# Editing a nanobody against a PaaI family thioesterase

Target, a gammaproteobacterial PaaI family thioesterase: MGVAITGLADREIRAELAIQRHHIAPNGYLHAGTVVTLADTACGYGCVAHLPEGATGFTTIELKSNFVGTAREGTIDCVARAQHLGRTTQLWDAVISHKDTGRTIALFRCTQLVIRPPEPGA

Starting binder, a 118-residue nanobody: EVQLVESGGGLVQAGGSLRLSCAASGSDSTPDLQRWYRQAPGKQRELVASILNVGVTKYVDSVKGRFTISRDNAENTLYLQMNSLKPEDTAVYYCWDLLNYRGGSAYWGQGTQVTVSS

Predicted starting complex, target first:
Amino acid sequence: MGVAITGLADREIRAELAIQRHHIAPNGYLHAGTVVTLADTACGYGCVAHLPEGATGFTTIELKSNFVGTAREGTIDCVARAQHLGRTTQLWDAVISHKDTGRTIALFRCTQLVIRPPEPGA
Amino acid sequence: EVQLVESGGGLVQAGGSLRLSCAASGSDSTPDLQRWYRQAPGKQRELVASILNVGVTKYVDSVKGRFTISRDNAENTLYLQMNSLKPEDTAVYYCWDLLNYRGGSAYWGQGTQVTVSS
């Protein structure tokens, strides 16, 4: 919780999270899991908004995050952009940044499997 | 059983406005995703507008600035406000709800005709 979706456009979704004490790891910096939660949530909403006709859901089959910075306070932003919107898969890239400083915190990519209902009857 | 009923279609002169409604019954939850589609005679159905349960929206380029998708949670009703209507907006308009993307529950409305005369 704590993720707010702030924008949706063609092939793009934006989100943010205000850092709270429970988001901080024992070393005094933002927990890596919080960053992943923000990015994965944003990409999920992006995927749902861009589901092709006939699709009724998705599941994530792979995600990866490379952490290149951190934060202790303030707000982190996520801008997620679709790299591939296929019939059966979507690929989303996200950049997570500290809102006030503009510093990059993580680079994130995920692959979702697009789910369609089974054919009725035979 | 969830049922979706569109209303508000009709005949209108170019430049006019209509508001379409889609009333849902059989569910109290806000759908994860709601959309308006349209299908003109002899053409494939096309996406017009989408709204997520968190309120953000997306439109096809041909209707941006003219159409507005919105939702009234208290009445469980989806709307499409259509302004500055053009003859090429003539189509049957359908609402579509995805109740829960994890459960795959999606429902179509029956459609309502919009005709824009020149």

The site on the target combined helical residues (Y45, V48, A49, H50), strand residues (I5 to A9, I13, T56, G57) and loop residues (D10, L51, E53, A55). The binder met it with all three complementarity-determining regions (CDRs) and part of its framework. Numbering is sequential along each chain and follows no antibody scheme. Every structure and binding outcome here was computed, and none was measured.

## Y to P at position 101

In the starting design, the first running best, CDR3 residue Y101 lay against target V48 and F58. The proline mutant was predicted to bind far less avidly. Proline only grazed target T56, G57 and F58, and CDR2 lost contact with target G7 and H50. Losing the aromatic ring probably hurt, as may proline's backbone constraint.

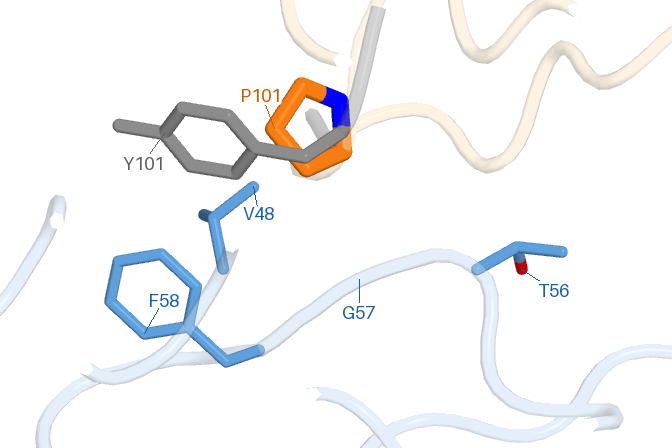
Y to P at position 101 with target V48, T56, G57 and F58; in close-ups, old side chains are gray, new ones orange and target residues blue. Each close-up shows one of several predicted models, with close polar atoms joined by dashes; a bond that most other predictions lack is treated as absent in the text.

## A to D at position 106

A106, in CDR3, only brushed target T56. The complex with the aspartate variant was predicted to be tighter, and this design became the running best. Aspartate rested against T56, suggesting that a longer, polar side chain suited the threonine.

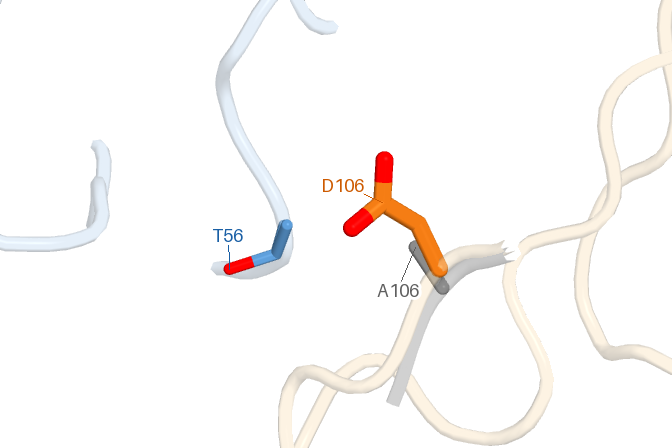
A to D at position 106, with target T56.

## Y to A at position 101

This edit removed the CDR3 ring that touched target V48 and F58. According to the prediction, the variant bound far worse than the running best. Alanine made a backbone hydrogen bond with F58, and binder R102 gained a salt bridge to target D40. However, binder R35, R45 and L52 lost their links to target A49, E53 and Y45, respectively. Since both replacements fared badly, the ring probably helped seat this version of the binder.

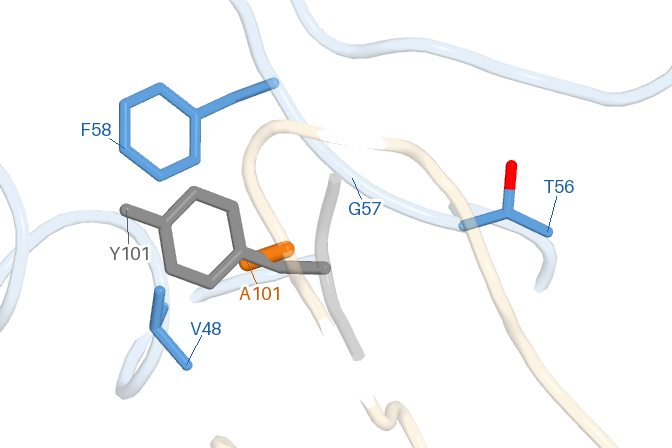
Y to A at position 101, with target V48, T56, G57 and F58.

## N to Y at position 53

N53, in CDR2, made glancing contact with target Y45. The tyrosine mutant was expected to bind much less avidly than the running best. The ring found no stable partner, and binder V56 and K58 lost target G7 and A9. Its bulk may have disturbed the loop.

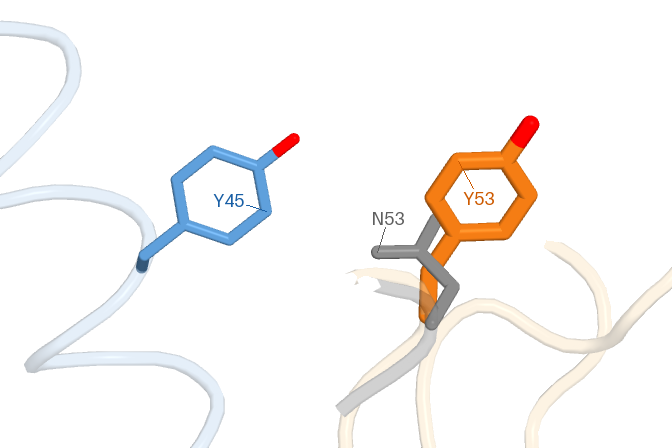
N to Y at position 53, with target Y45.

## N to L at position 100

N100, in CDR3, lightly touched target T56. The modelled complex with the leucine variant was tighter, making it the running best. Leucine skimmed target V48, T56 and G57, and binder L33 gained target A49. Meanwhile, binder Y101 left V48 and F58, and binder G104 lost a hydrogen bond to T56. A nonpolar residue may suit the surface near V48, although these mixed changes did not fully explain the gain.

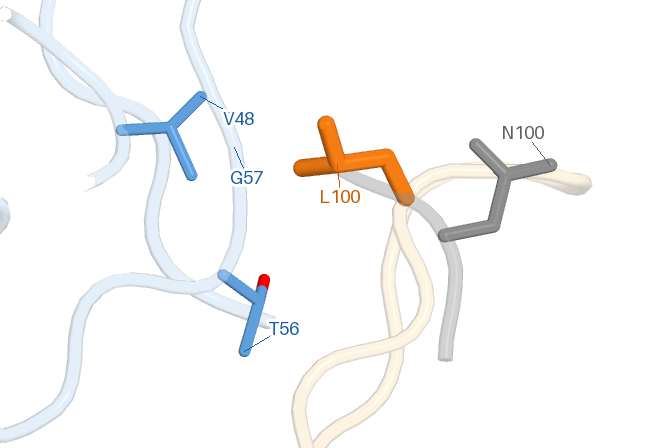
N to L at position 100, with target V48, T56 and G57.

## K to L at position 58

K58, in CDR2, lay along target L8, A9 and H50. According to the prediction, the leucine variant bound better, and it became the running best. Leucine kept those neighbors and added target D10, though binder L33 lost target A49. Leucine probably covered this patch without the cost of partly burying a charge.

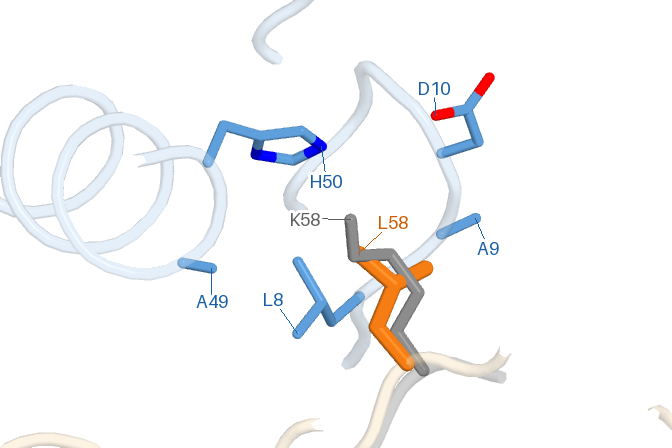
K to L at position 58, with target L8, A9, D10, A49 and H50.

## T to I at position 30

T30, in CDR1, had no persistent contact with the target. The isoleucine mutant was expected to bind about as avidly as the running best and was not kept. Isoleucine also stayed clear of the target, so its nonpolar surface apparently went unused.

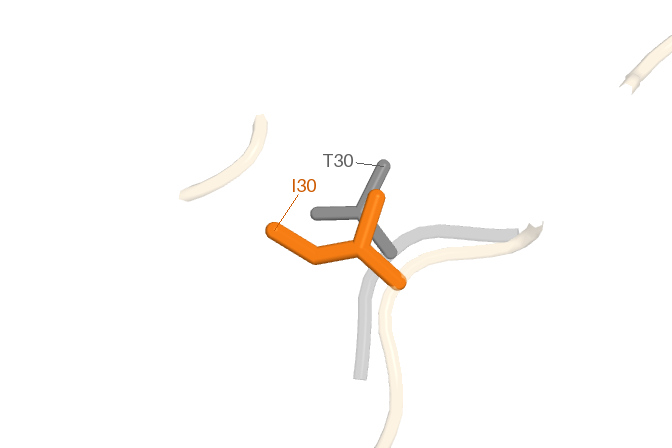
T to I at position 30, with no target residue near enough to draw.

## L to F at position 100

L100, in CDR3, skimmed target V48, T56 and G57. The complex with the phenylalanine variant was computed to be about as tight as the running best, so leucine stayed. The ring pressed more fully on the same residues, suggesting that extra bulk was tolerated but unnecessary.

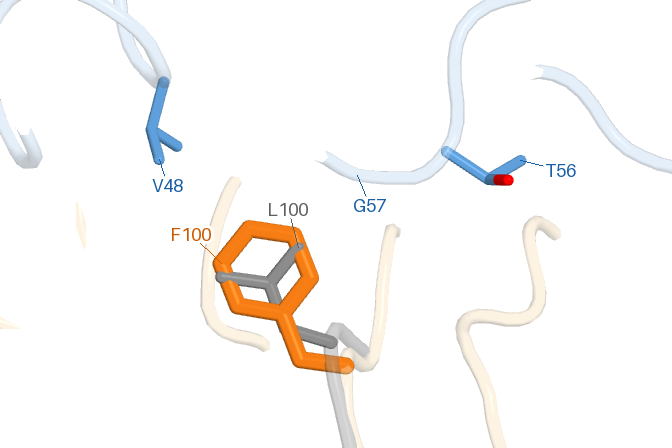
L to F at position 100, with target V48, T56 and G57.

## G to I at position 104

G104, in CDR3, just reached target T56. According to the prediction, the isoleucine variant bound worse than the running best. Isoleucine made no lasting contact. Binder L33, L100 and Y101 gained interactions, but L98 and D106 lost target T56, and L58 lost target H50. A branched residue may have denied the loop a shape that glycine allowed.

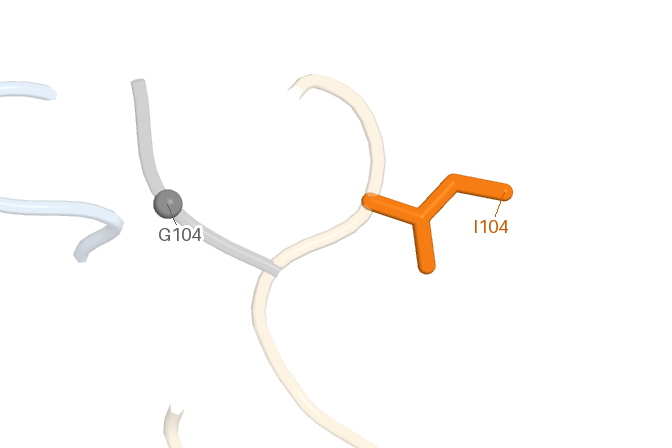
G to I at position 104, with the old binder laid onto the new pose and no target residue near enough to draw.

## G to D at position 103

G103, in CDR3, also grazed target T56. The aspartate mutant was predicted to bind much as the running best did and was not kept. Aspartate had no stable target partner, while binder L100 settled against target V48 and G57. The loop seemed to tolerate a side chain here.

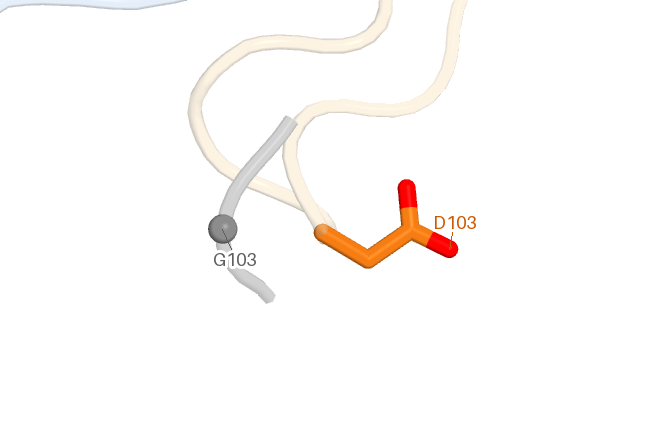
G to D at position 103, with the old binder laid onto the new pose and no target residue near enough to draw.

## L to I at position 100

This edit replaced the CDR3 leucine that lightly touched target V48, T56 and G57. The modelled complex was about as tight as the running best, and leucine again stayed. Isoleucine lay against V48 and G57, and binder G104 regained its backbone hydrogen bond to T56. Nonpolar character appeared to matter more here than shape.

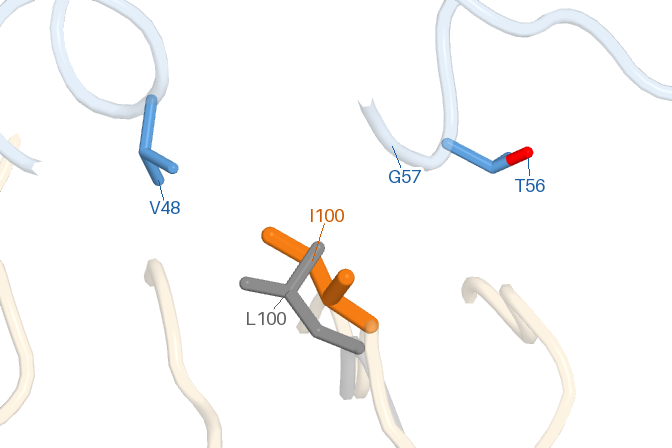
L to I at position 100, with target V48, T56 and G57.

## L to A at position 52

L52, in CDR2, nestled among target L8, Y45, V48 and A49. According to the prediction, the alanine variant bound far worse than the running best. Alanine retained only A49, and the pose shifted. Despite new contacts from binder L33 and V56, binder R35 lost its hydrogen bond to target A49 and R45 its salt bridge to target E53. Leucine probably served as a hydrophobic anchor.

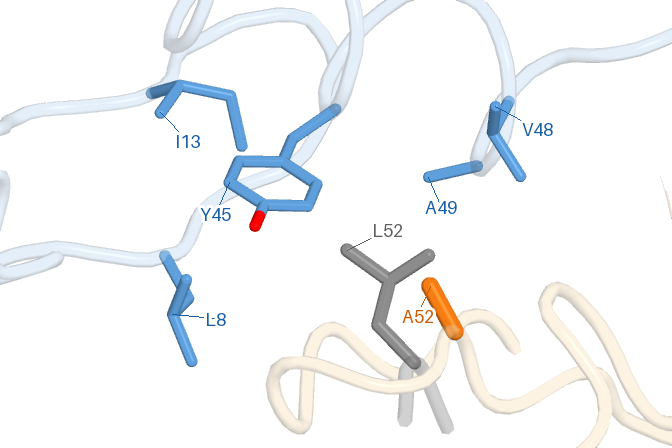
L to A at position 52, with target L8, I13, Y45, V48 and A49.

## D to N at position 106

D106, in CDR3, rested against target T56. The asparagine mutant was expected to bind about as avidly as the running best, so aspartate stayed. Asparagine kept the contact, implying that size or polarity, rather than charge, explained the earlier gain over alanine.

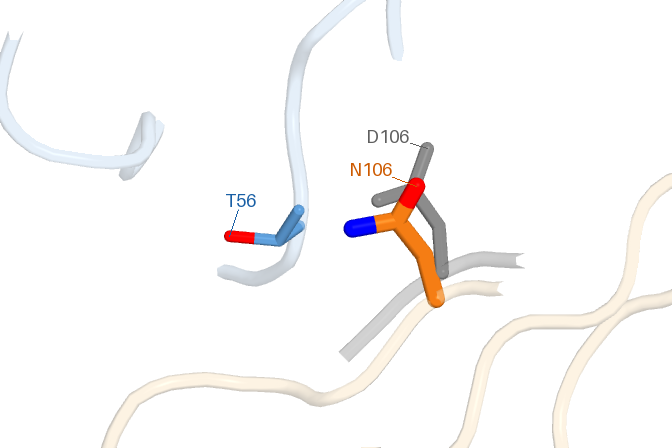
D to N at position 106, with target T56.

## R to L at position 35

R35, in CDR1, hydrogen-bonded to the backbone of target A49 and L51. The complex with the leucine variant was predicted to be far weaker than the running best. No reliable pose emerged, so its contacts could not be assigned. Leucine's side chain cannot donate hydrogen bonds, and those of arginine probably held the binder in register.

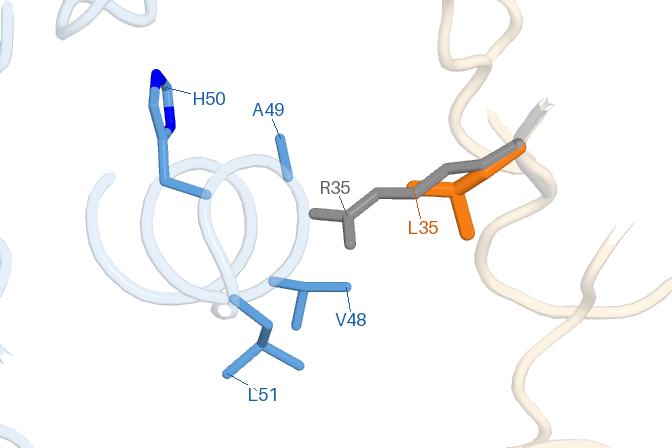
R to L at position 35, with the variant laid onto the earlier design's pose beside target V48, A49, H50 and L51.

## L to H at position 98

L98, in CDR3, sat against target T56. According to the prediction, the histidine variant bound far worse than the running best. Histidine only brushed target A55, T56 and G57, while binder D106 lost T56 and L58 lost target H50. The flat, polar ring probably fitted less well than leucine.

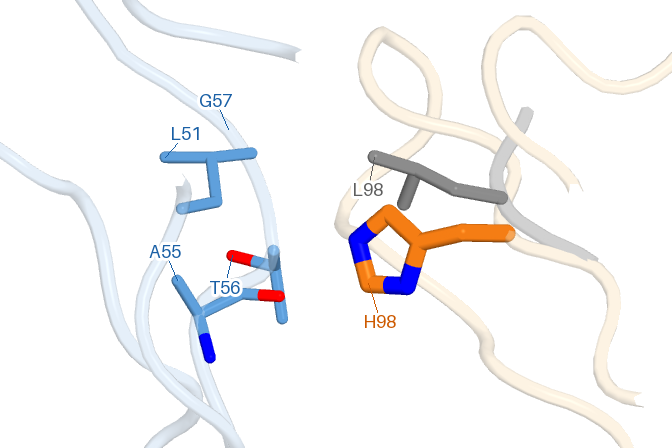
L to H at position 98, with target L51, A55, T56 and G57.

## L to R at position 58

L58, in CDR2, covered target L8, A9, D10 and H50. The arginine mutant was predicted to bind less avidly than the running best. Arginine kept these contacts, adding a salt bridge to D10 and a hydrogen bond to the backbone of target A49. As with lysine, the cost of stripping water from a charge may have outweighed its interactions.

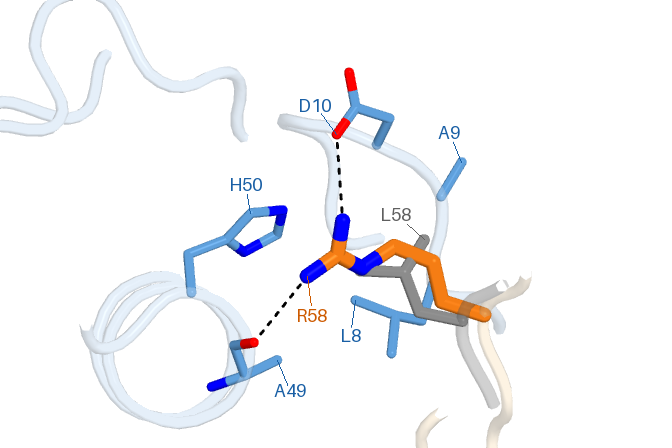
L to R at position 58, with target L8, A9, D10, A49 and H50.

## V to F at position 54

V54, in CDR2, touched target I5 and Y45. The modelled complex with the phenylalanine variant was less tight than the running best. The ring kept both partners, but binder L52 lost target V48, suggesting that the added bulk nudged this anchor aside.

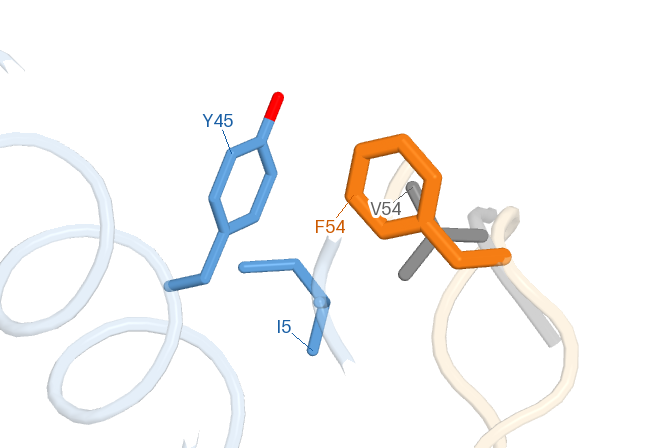
V to F at position 54, with target I5 and Y45.

## The final design

The best design carried A to D at position 106, N to L at position 100 and K to L at position 58. It was predicted to bind far better than the start, with a confidently modelled interface.

Final sequence: EVQLVESGGGLVQAGGSLRLSCAASGSDSTPDLQRWYRQAPGKQRELVASILNVGVTLYVDSVKGRFTISRDNAENTLYLQMNSLKPEDTAVYYCWDLLLYRGGSDYWGQGTQVTVSS

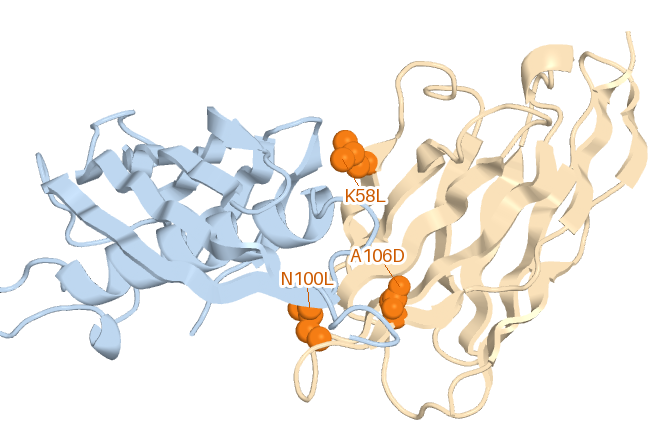
The final complex, with the target pale blue, the binder pale orange and side chains that differ from the start as orange spheres.

## What the target wants from a binder

The predictions favored a nonpolar CDR2 face: leucine at 52 against target L8, Y45, V48 and A49, compact valine at 54, and leucine at 58 in preference to lysine or arginine. They also favored arginine at 35, bonding to the target backbone. Binder L33, V56 and R45, the last paired with target E53, contributed contacts but were never edited.

In CDR3, the predictions favored leucine at 98 and aspartate or asparagine at 106, both against target T56, with leucine, isoleucine or phenylalanine at 100 and glycine at 104. Tyrosine was preferred at 101, though it was tested only before the edit at 100 loosened its contacts.

The changes to avoid were shrinking 52, removing the hydrogen-bond donor at 35, placing histidine at 98, and adding bulk at 53, 54 or 104. A new salt bridge or fuller packing did not by itself raise predicted affinity.